# Nanobody design against a MoaD/ThiS family protein

The target is a MoaD/ThiS family protein from Bacteroidota.

Target sequence: MKVQVFAVLKDHFDKEFEVHANISNAQELKNFLIQSRPETKNILNNCRFAVDDEFVEMNFKLKIDDTIAIIPPSSGG

Starting nanobody, numbered sequentially along the chain: DVQLVESGGGSVQAGGSLRLSCAASGRGFTIRFMAWFRQAPGKEREFVVAITGKSGSASYADSVKGRFTISVDNAKDTVYLQMNSLKPEDTAVYYCAALALREDTGISEDYWGLGTQVTVSS

Structure prediction before any mutation:
Amino acid sequence: MKVQVFAVLKDHFDKEFEVHANISNAQELKNFLIQSRPETKNILNNCRFAVDDEFVEMNFKLKIDDTIAIIPPSSGG
Amino acid sequence: DVQLVESGGGSVQAGGSLRLSCAASGRGFTIRFMAWFRQAPGKEREFVVAITGKSGSASYADSVKGRFTISVDNAKDTVYLQMNSLKPEDTAVYYCAALALREDTGISEDYWGLGTQVTVSS
């Protein structure tokens, strides 16, 4: 699945990247990213997740071909 | 580039209402999301609300649910934030932001306005 990050998250992740792990929902994706970059825990816990430019709840089922946008609560800069 | 201009800020008494506007302009972009953020003195900027350009669905911060309503005028590329039942803790600079796709590159970027002051007196 493809992940796009914005604003302050670009200080911690590439702007756009692939996730190849077995991830079933938005919560699991958030947990995976926090494990990858533990310093982002507070930022990611306050982010909004969108799939196909629609906001989703944390239990939203993700598909292998999904593109997920992660919109942080604040600008880093 | 997308240009964002906020207006409608001001001073009100607690319990009052204000309506903020954010006008987006530019060519060669598709607006994916429009959002409001706010920053109170001595605090980090925080998310208030976002609305999708695709469907017009919105996601609100818990602290403003039921009091604030976002809406869009599609004809003017303008979003509005209706703020009711205002509290002193709503005092902040309110920033409009957009996530827009550049049509020539296919790359999306975030754009920010300069902000508008909202002051709520007790």

All structures and binding effects described here are computed predictions, not measurements.

Design 1. Q: A58T replaces Ala58 in the binder's CDR2. Its contacts are unknown, because the starting nanobody cannot be placed reliably on the target. Is A58T predicted to strengthen or weaken binding? A: It is predicted to strengthen it, and this design becomes the current lead. The complex now has a defined arrangement, although Thr58 only grazes target Phe55. So light a contact hardly explains the gain; the branched threonine may instead steady its own strand.

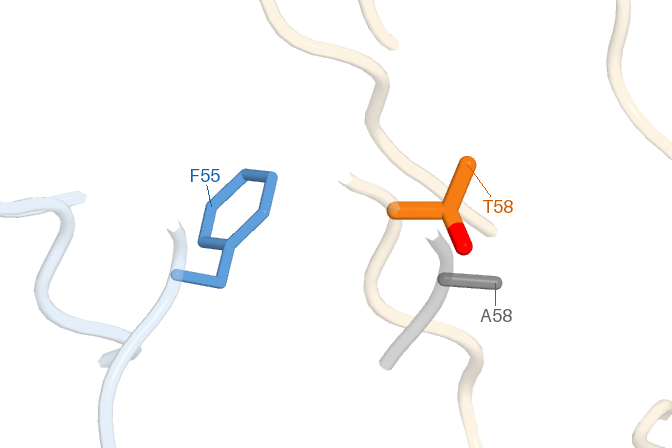
A58T beside target Phe55, with the old side chain in gray, the new one in orange and the target in blue. Throughout, dashed lines are the polar contacts of just the one model drawn; the description keeps to bonds found in a majority of the models.

Design 2. Q: F33R replaces binder Phe33, a CDR1 residue that rests against target Phe6 and Ile71. Does it represent an improvement in predicted binding? A: No, a large regression, and Phe33 stays. The binder no longer has a reliable position, probably because this nonpolar patch offers nothing to offset the cost of burying arginine's charge.

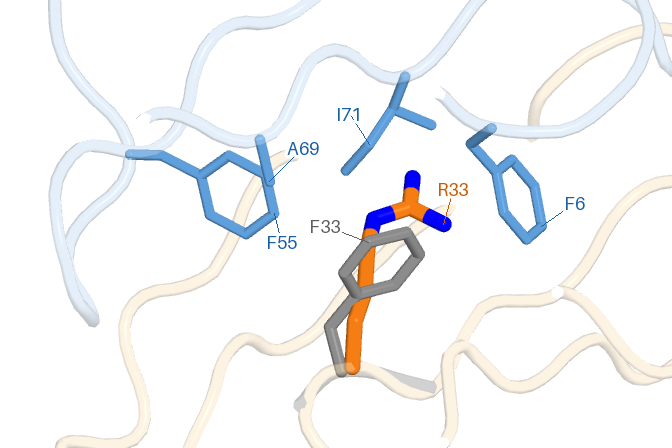
F33R laid onto the current lead's pose, with target Phe6, Phe55, Ala69 and Ile71.

Design 3. Q: G53S adds a small polar side chain in CDR2, where binder Gly53 brushes target Asp53. What is the predicted consequence for binding? A: None. Ser53 finds no lasting partner on the target, and binder Ser59 stops packing against target Arg48, apparently at little cost. The current lead keeps its glycine.

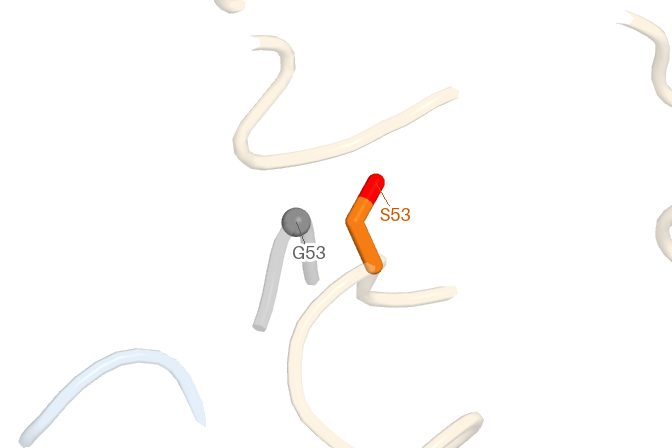
G53S, with no target residue near enough to be drawn.

Design 4. Q: Binder Ser57, in CDR2, lies against target Glu54 and hydrogen-bonds to the backbone of target Phe55. With S57K, is modelled binding tightened or loosened? A: Greatly loosened, by the look of it, so Ser57 stays. No dependable complex emerges. Lysine might seem a good partner for the glutamate, but this close approach to the target backbone probably needs a short hydrogen-bonding side chain.

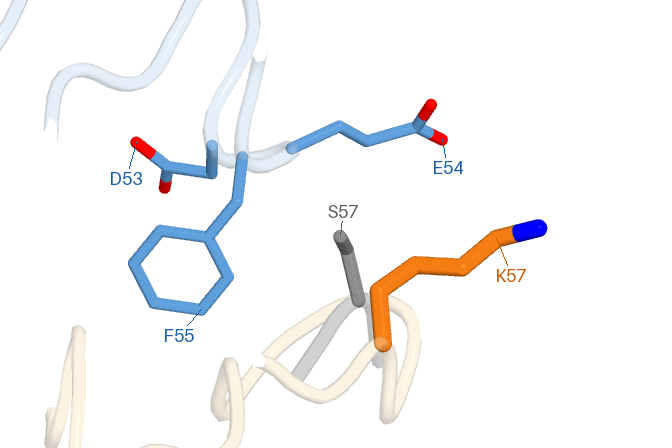
S57K with target Asp53, Glu54 and Phe55.

Design 5. Q: I51K puts a charge in place of binder Ile51, a CDR2 residue in marginal contact with target Phe55. Is it predicted to strengthen or weaken binding? A: Neither; predicted binding stays about the same, and the replacement is not kept. Lys51 touches Phe55 just as lightly, while binder Ser59 loses its packing against target Arg48. Position 51 seems to contribute little directly to the interface.

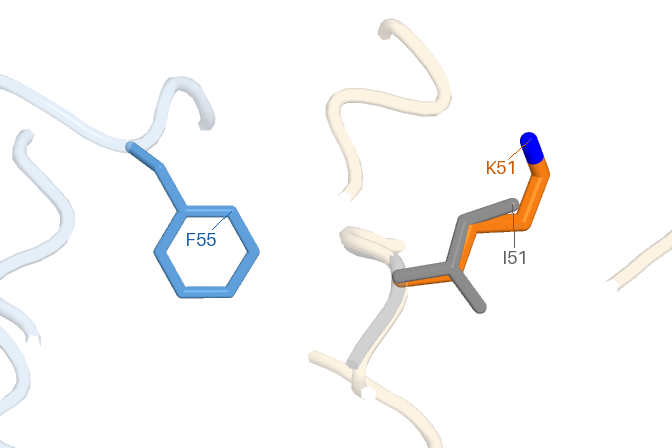
I51K with target Phe55.

Design 6. Q: I51F puts an aromatic ring in place of the same isoleucine, at the edge of target Phe55. Does it represent an improvement in predicted binding? A: No, a regression, and Ile51 stays. The binder's placement becomes uncertain. Since lysine is tolerated here, the trouble may be shape: a rigid ring could disturb CDR2 where a flexible chain can adjust.

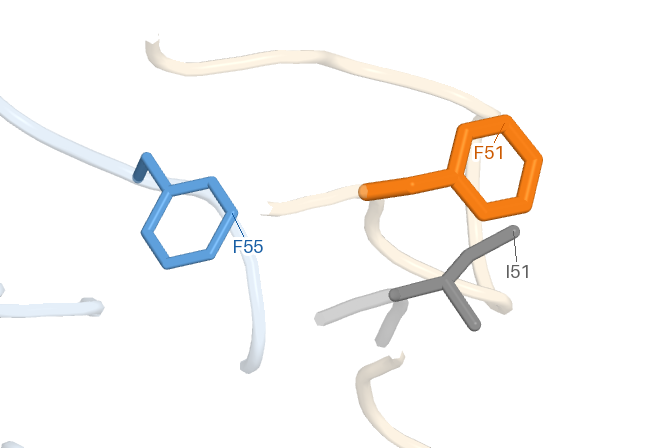
I51F with target Phe55.

Design 7. Q: E109T removes the charge of binder Glu109, a CDR3 residue that lies against target Lys15 and forms a salt bridge with it. What is the predicted consequence for binding? A: None. Thr109 only skims target Lys10 and Lys15, while binder Phe37 gains contact with target Ser75. That gain may offset the lost salt bridge, or the bridge may be worth little alone. The current lead is unchanged.

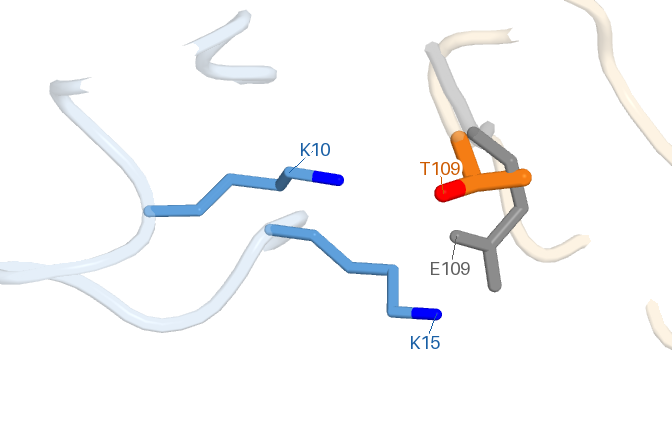
E109T with target Lys10 and Lys15.

Design 8. Q: Binder Ser59, in CDR2, hydrogen-bonds to target Arg48 and sits against both it and target Phe55. With S59K, is modelled binding tightened or loosened? A: Much loosened, it appears, and Ser59 stays. The variant has no trustworthy binding position. A likely reason is that lysine removes the hydroxyl and brings a long, positive side chain up to the positive arginine.

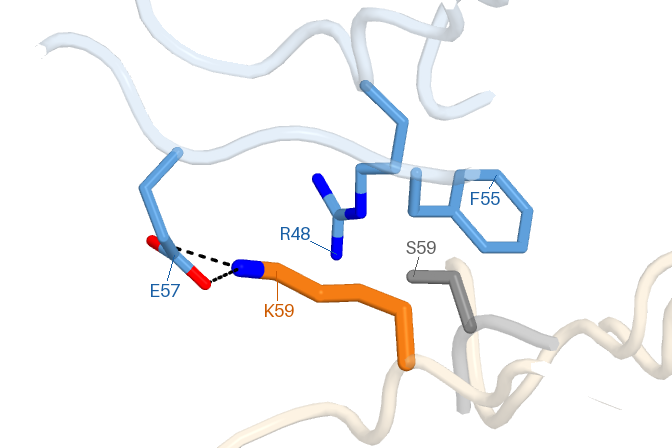
S59K with target Arg48, Phe55 and Glu57.

Design 9. Q: S57I puts a nonpolar residue in place of binder Ser57, which contacts target Glu54 and bonds to the backbone of target Phe55. Is it predicted to strengthen or weaken binding? A: It is predicted to weaken it sharply, and is dropped. The binder again cannot be placed with confidence. Isoleucine and lysine differ chemically, so their shared problem is probably added bulk, loss of the hydroxyl, or both.

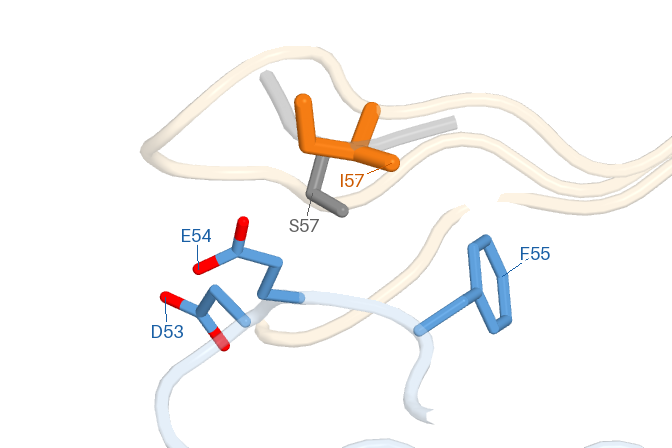
S57I with target Asp53, Glu54 and Phe55.

Design 10. Q: F33Y adds a hydroxyl to the ring of binder Phe33, which lies on target Phe6 and Ile71. Does it represent an improvement in predicted binding? A: No, a regression, though a milder one than with arginine, and the current lead stands. The model gives no reliable contacts for Tyr33. Its extra length and polarity may suit this nonpolar patch poorly.

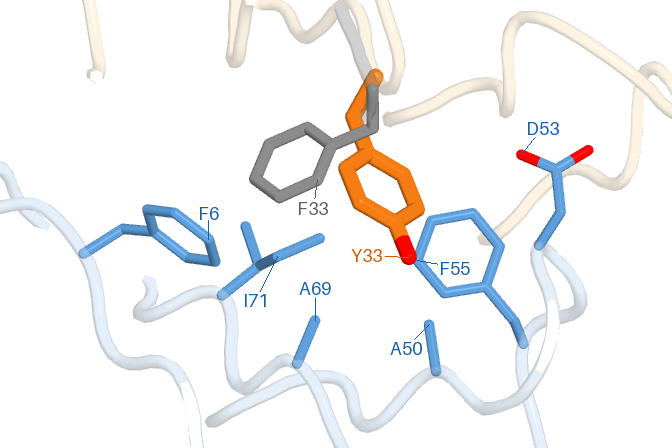
F33Y with target Phe6, Ala50, Asp53, Phe55, Ala69 and Ile71.

Design 11. Q: F33L exchanges that same ring, against target Phe6 and Ile71, for a smaller aliphatic side chain. What is the predicted consequence for binding? A: Improvement. The current lead becomes F33L/A58T. Leu33 keeps the Ile71 contact and gives up Phe6. Elsewhere, binder Phe37 now meets target Ser75, binder Ala97 meets target Phe6, and binder Ser108 meets target Gln4. A smaller residue that is still nonpolar may let the surfaces settle closer together.

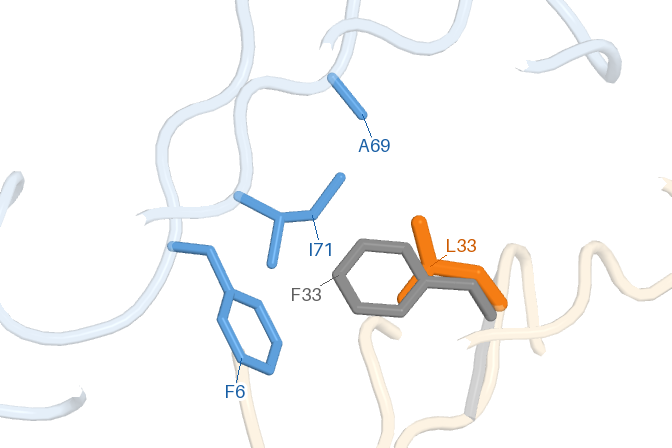
F33L with target Phe6, Ala69 and Ile71.

Design 12. Q: In the current lead, binder Ser57 rests on target Glu54 and hydrogen-bonds both to it and to the backbone of target Phe55. With S57I in this background, is modelled binding tightened or loosened? A: Greatly loosened, by the look of it, so Ser57 stays. Once more there is no well-defined complex. Isoleucine's side chain can make neither hydrogen bond, and the change at binder position 33 does not appear to compensate.

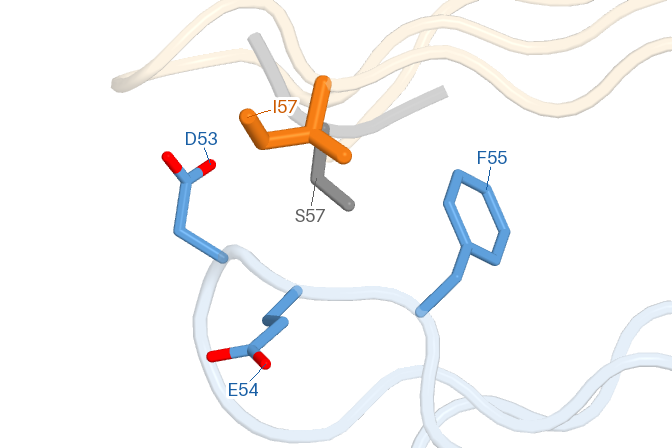
S57I with target residues Asp53, Glu54 and Phe55.

Design 13. Q: E109D shortens binder Glu109, the salt-bridge partner of target Lys15, while keeping its charge. Is it predicted to strengthen or weaken binding? A: It is predicted to strengthen it, and the current lead becomes F33L/A58T/E109D. Asp109 still lies against Lys15 and now forms salt bridges with both it and target Lys10. The shorter chain probably positions the charge to serve both lysines, which neither glutamate nor threonine does.

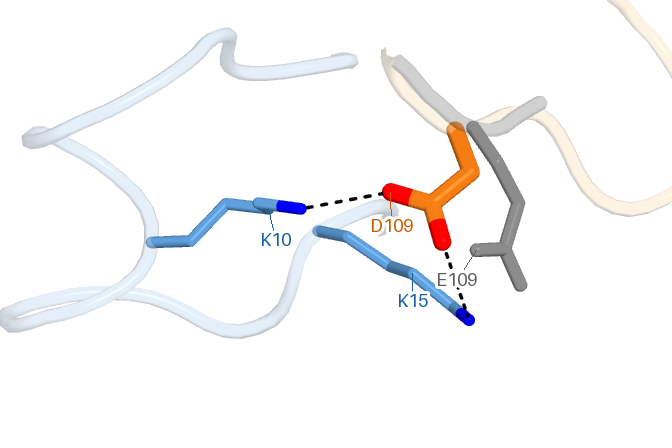
E109D with target Lys10 and Lys15.

Design 14. Q: I107V trims binder Ile107, a CDR3 residue that leans on target Lys15. Does it represent an improvement in predicted binding? A: No; predicted binding is neither better nor worse, and Ile107 stays. Val107 makes the same contact, which suggests that isoleucine's extra carbon adds little.

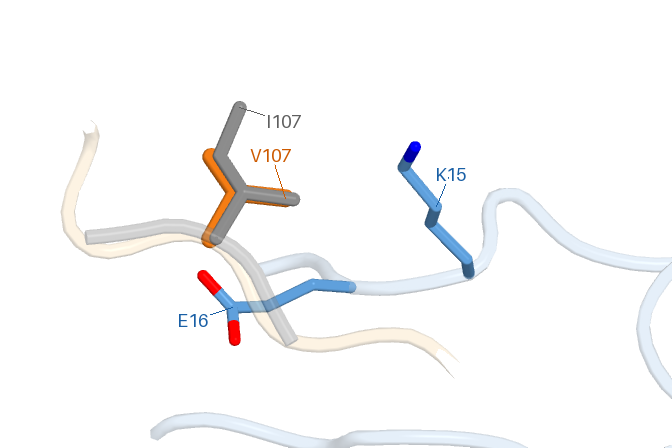
I107V with target Lys15 and Glu16.

Design 15. Q: A50F enlarges binder Ala50, a CDR2 residue that sits against target Phe55. What is the predicted consequence for binding? A: Decline. The drop is large, and Ala50 stays. The binder loses its defined placement. Aromatic rings can pack well together, but alanine's methyl group probably fills the available room already, so a ring would force the surfaces apart.

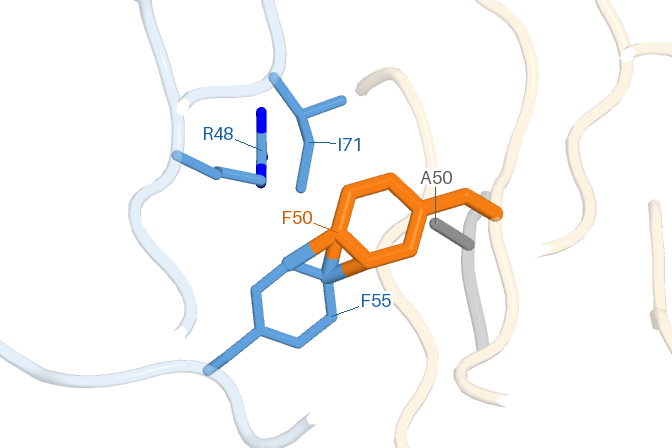
A50F with target Arg48, Phe55 and Ile71.

Design 16. Q: Binder Gly53 makes only glancing contact with target Asp53. With G53L, is modelled binding tightened or loosened? A: Tightened, by the look of it, and G53L joins the current lead. Leu53 has no persistent target contact, but binder Arg32 gains a hydrogen bond to the backbone of target Ala50. The benefit seems indirect: leucine may shape CDR2 and its neighbours in a way that serine, tried in an earlier lead, does not.

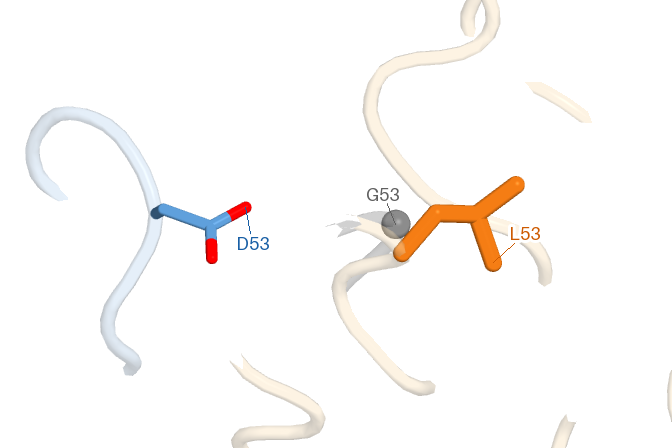
G53L with target Asp53.

Design 17. Q: S59G removes the side chain of binder Ser59, which hydrogen-bonds to target Arg48 and lies against it and target Phe55. Is it predicted to strengthen or weaken binding? A: It is predicted to weaken it, and Ser59 stays. Gly59 scarcely reaches either residue. Losing the Arg48 packing costs little in designs 3 and 5, so the hydrogen bond, the Phe55 contact or glycine's flexibility more likely accounts for the decline.

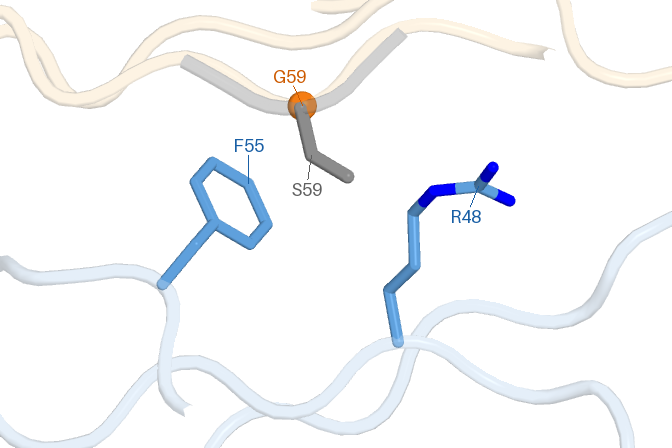
S59G with target Arg48 and Phe55.

The best design overall is design 16, F33L/G53L/A58T/E109D, whose predicted binding is far better than that of the starting nanobody. Its interface is modelled with confidence.

Final sequence: DVQLVESGGGSVQAGGSLRLSCAASGRGFTIRLMAWFRQAPGKEREFVVAITLKSGSTSYADSVKGRFTISVDNAKDTVYLQMNSLKPEDTAVYYCAALALREDTGISDDYWGLGTQVTVSS

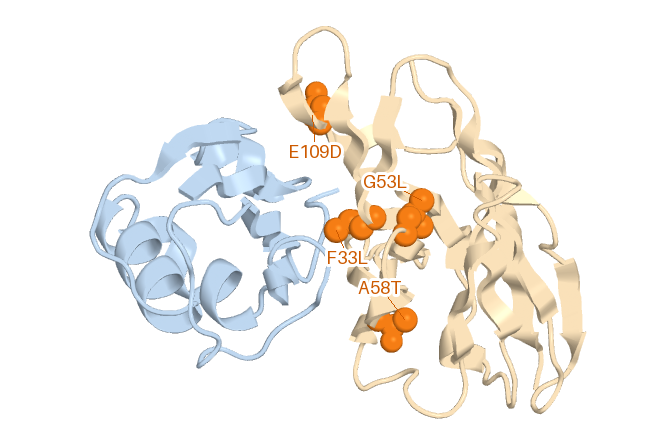
The whole final complex, with the target in pale blue, the binder in pale orange and the side chains that differ from the start as orange spheres.

Against this target, the predictions favor nonpolar cover for target Phe6 and Ile71. Binder Phe37, Ala97, Leu99 and Trp112 gather around the first, and binder Leu33 and Phe47 meet the second. Of these positions only 33 is varied, and it favors leucine over phenylalanine, with tyrosine and especially arginine to be avoided. Also present in the model, but untested, are hydrogen bonds from binder Arg32 to target Gln4 and the nearby backbone, and from framework residues Glu44, Arg45 and Phe47 to the target's Pro73 to Ser75 segment.

Along target Arg48, Glu54 and Phe55, the predictions favor small binder residues: alanine at 50, hydrogen-bonding serines at 57 and 59, and threonine between them. In CDR3 they favor aspartate at 109, which pairs with target Lys10 and Lys15 while binder Asp110 also engages Lys10; isoleucine or valine serves at 107. Leucine at binder position 53 appears to help indirectly. The changes to avoid in CDR2 are those that seem to crowd it or strip its hydrogen bonds: phenylalanine at 50 or 51, lysine or isoleucine at 57, and lysine or glycine at 59.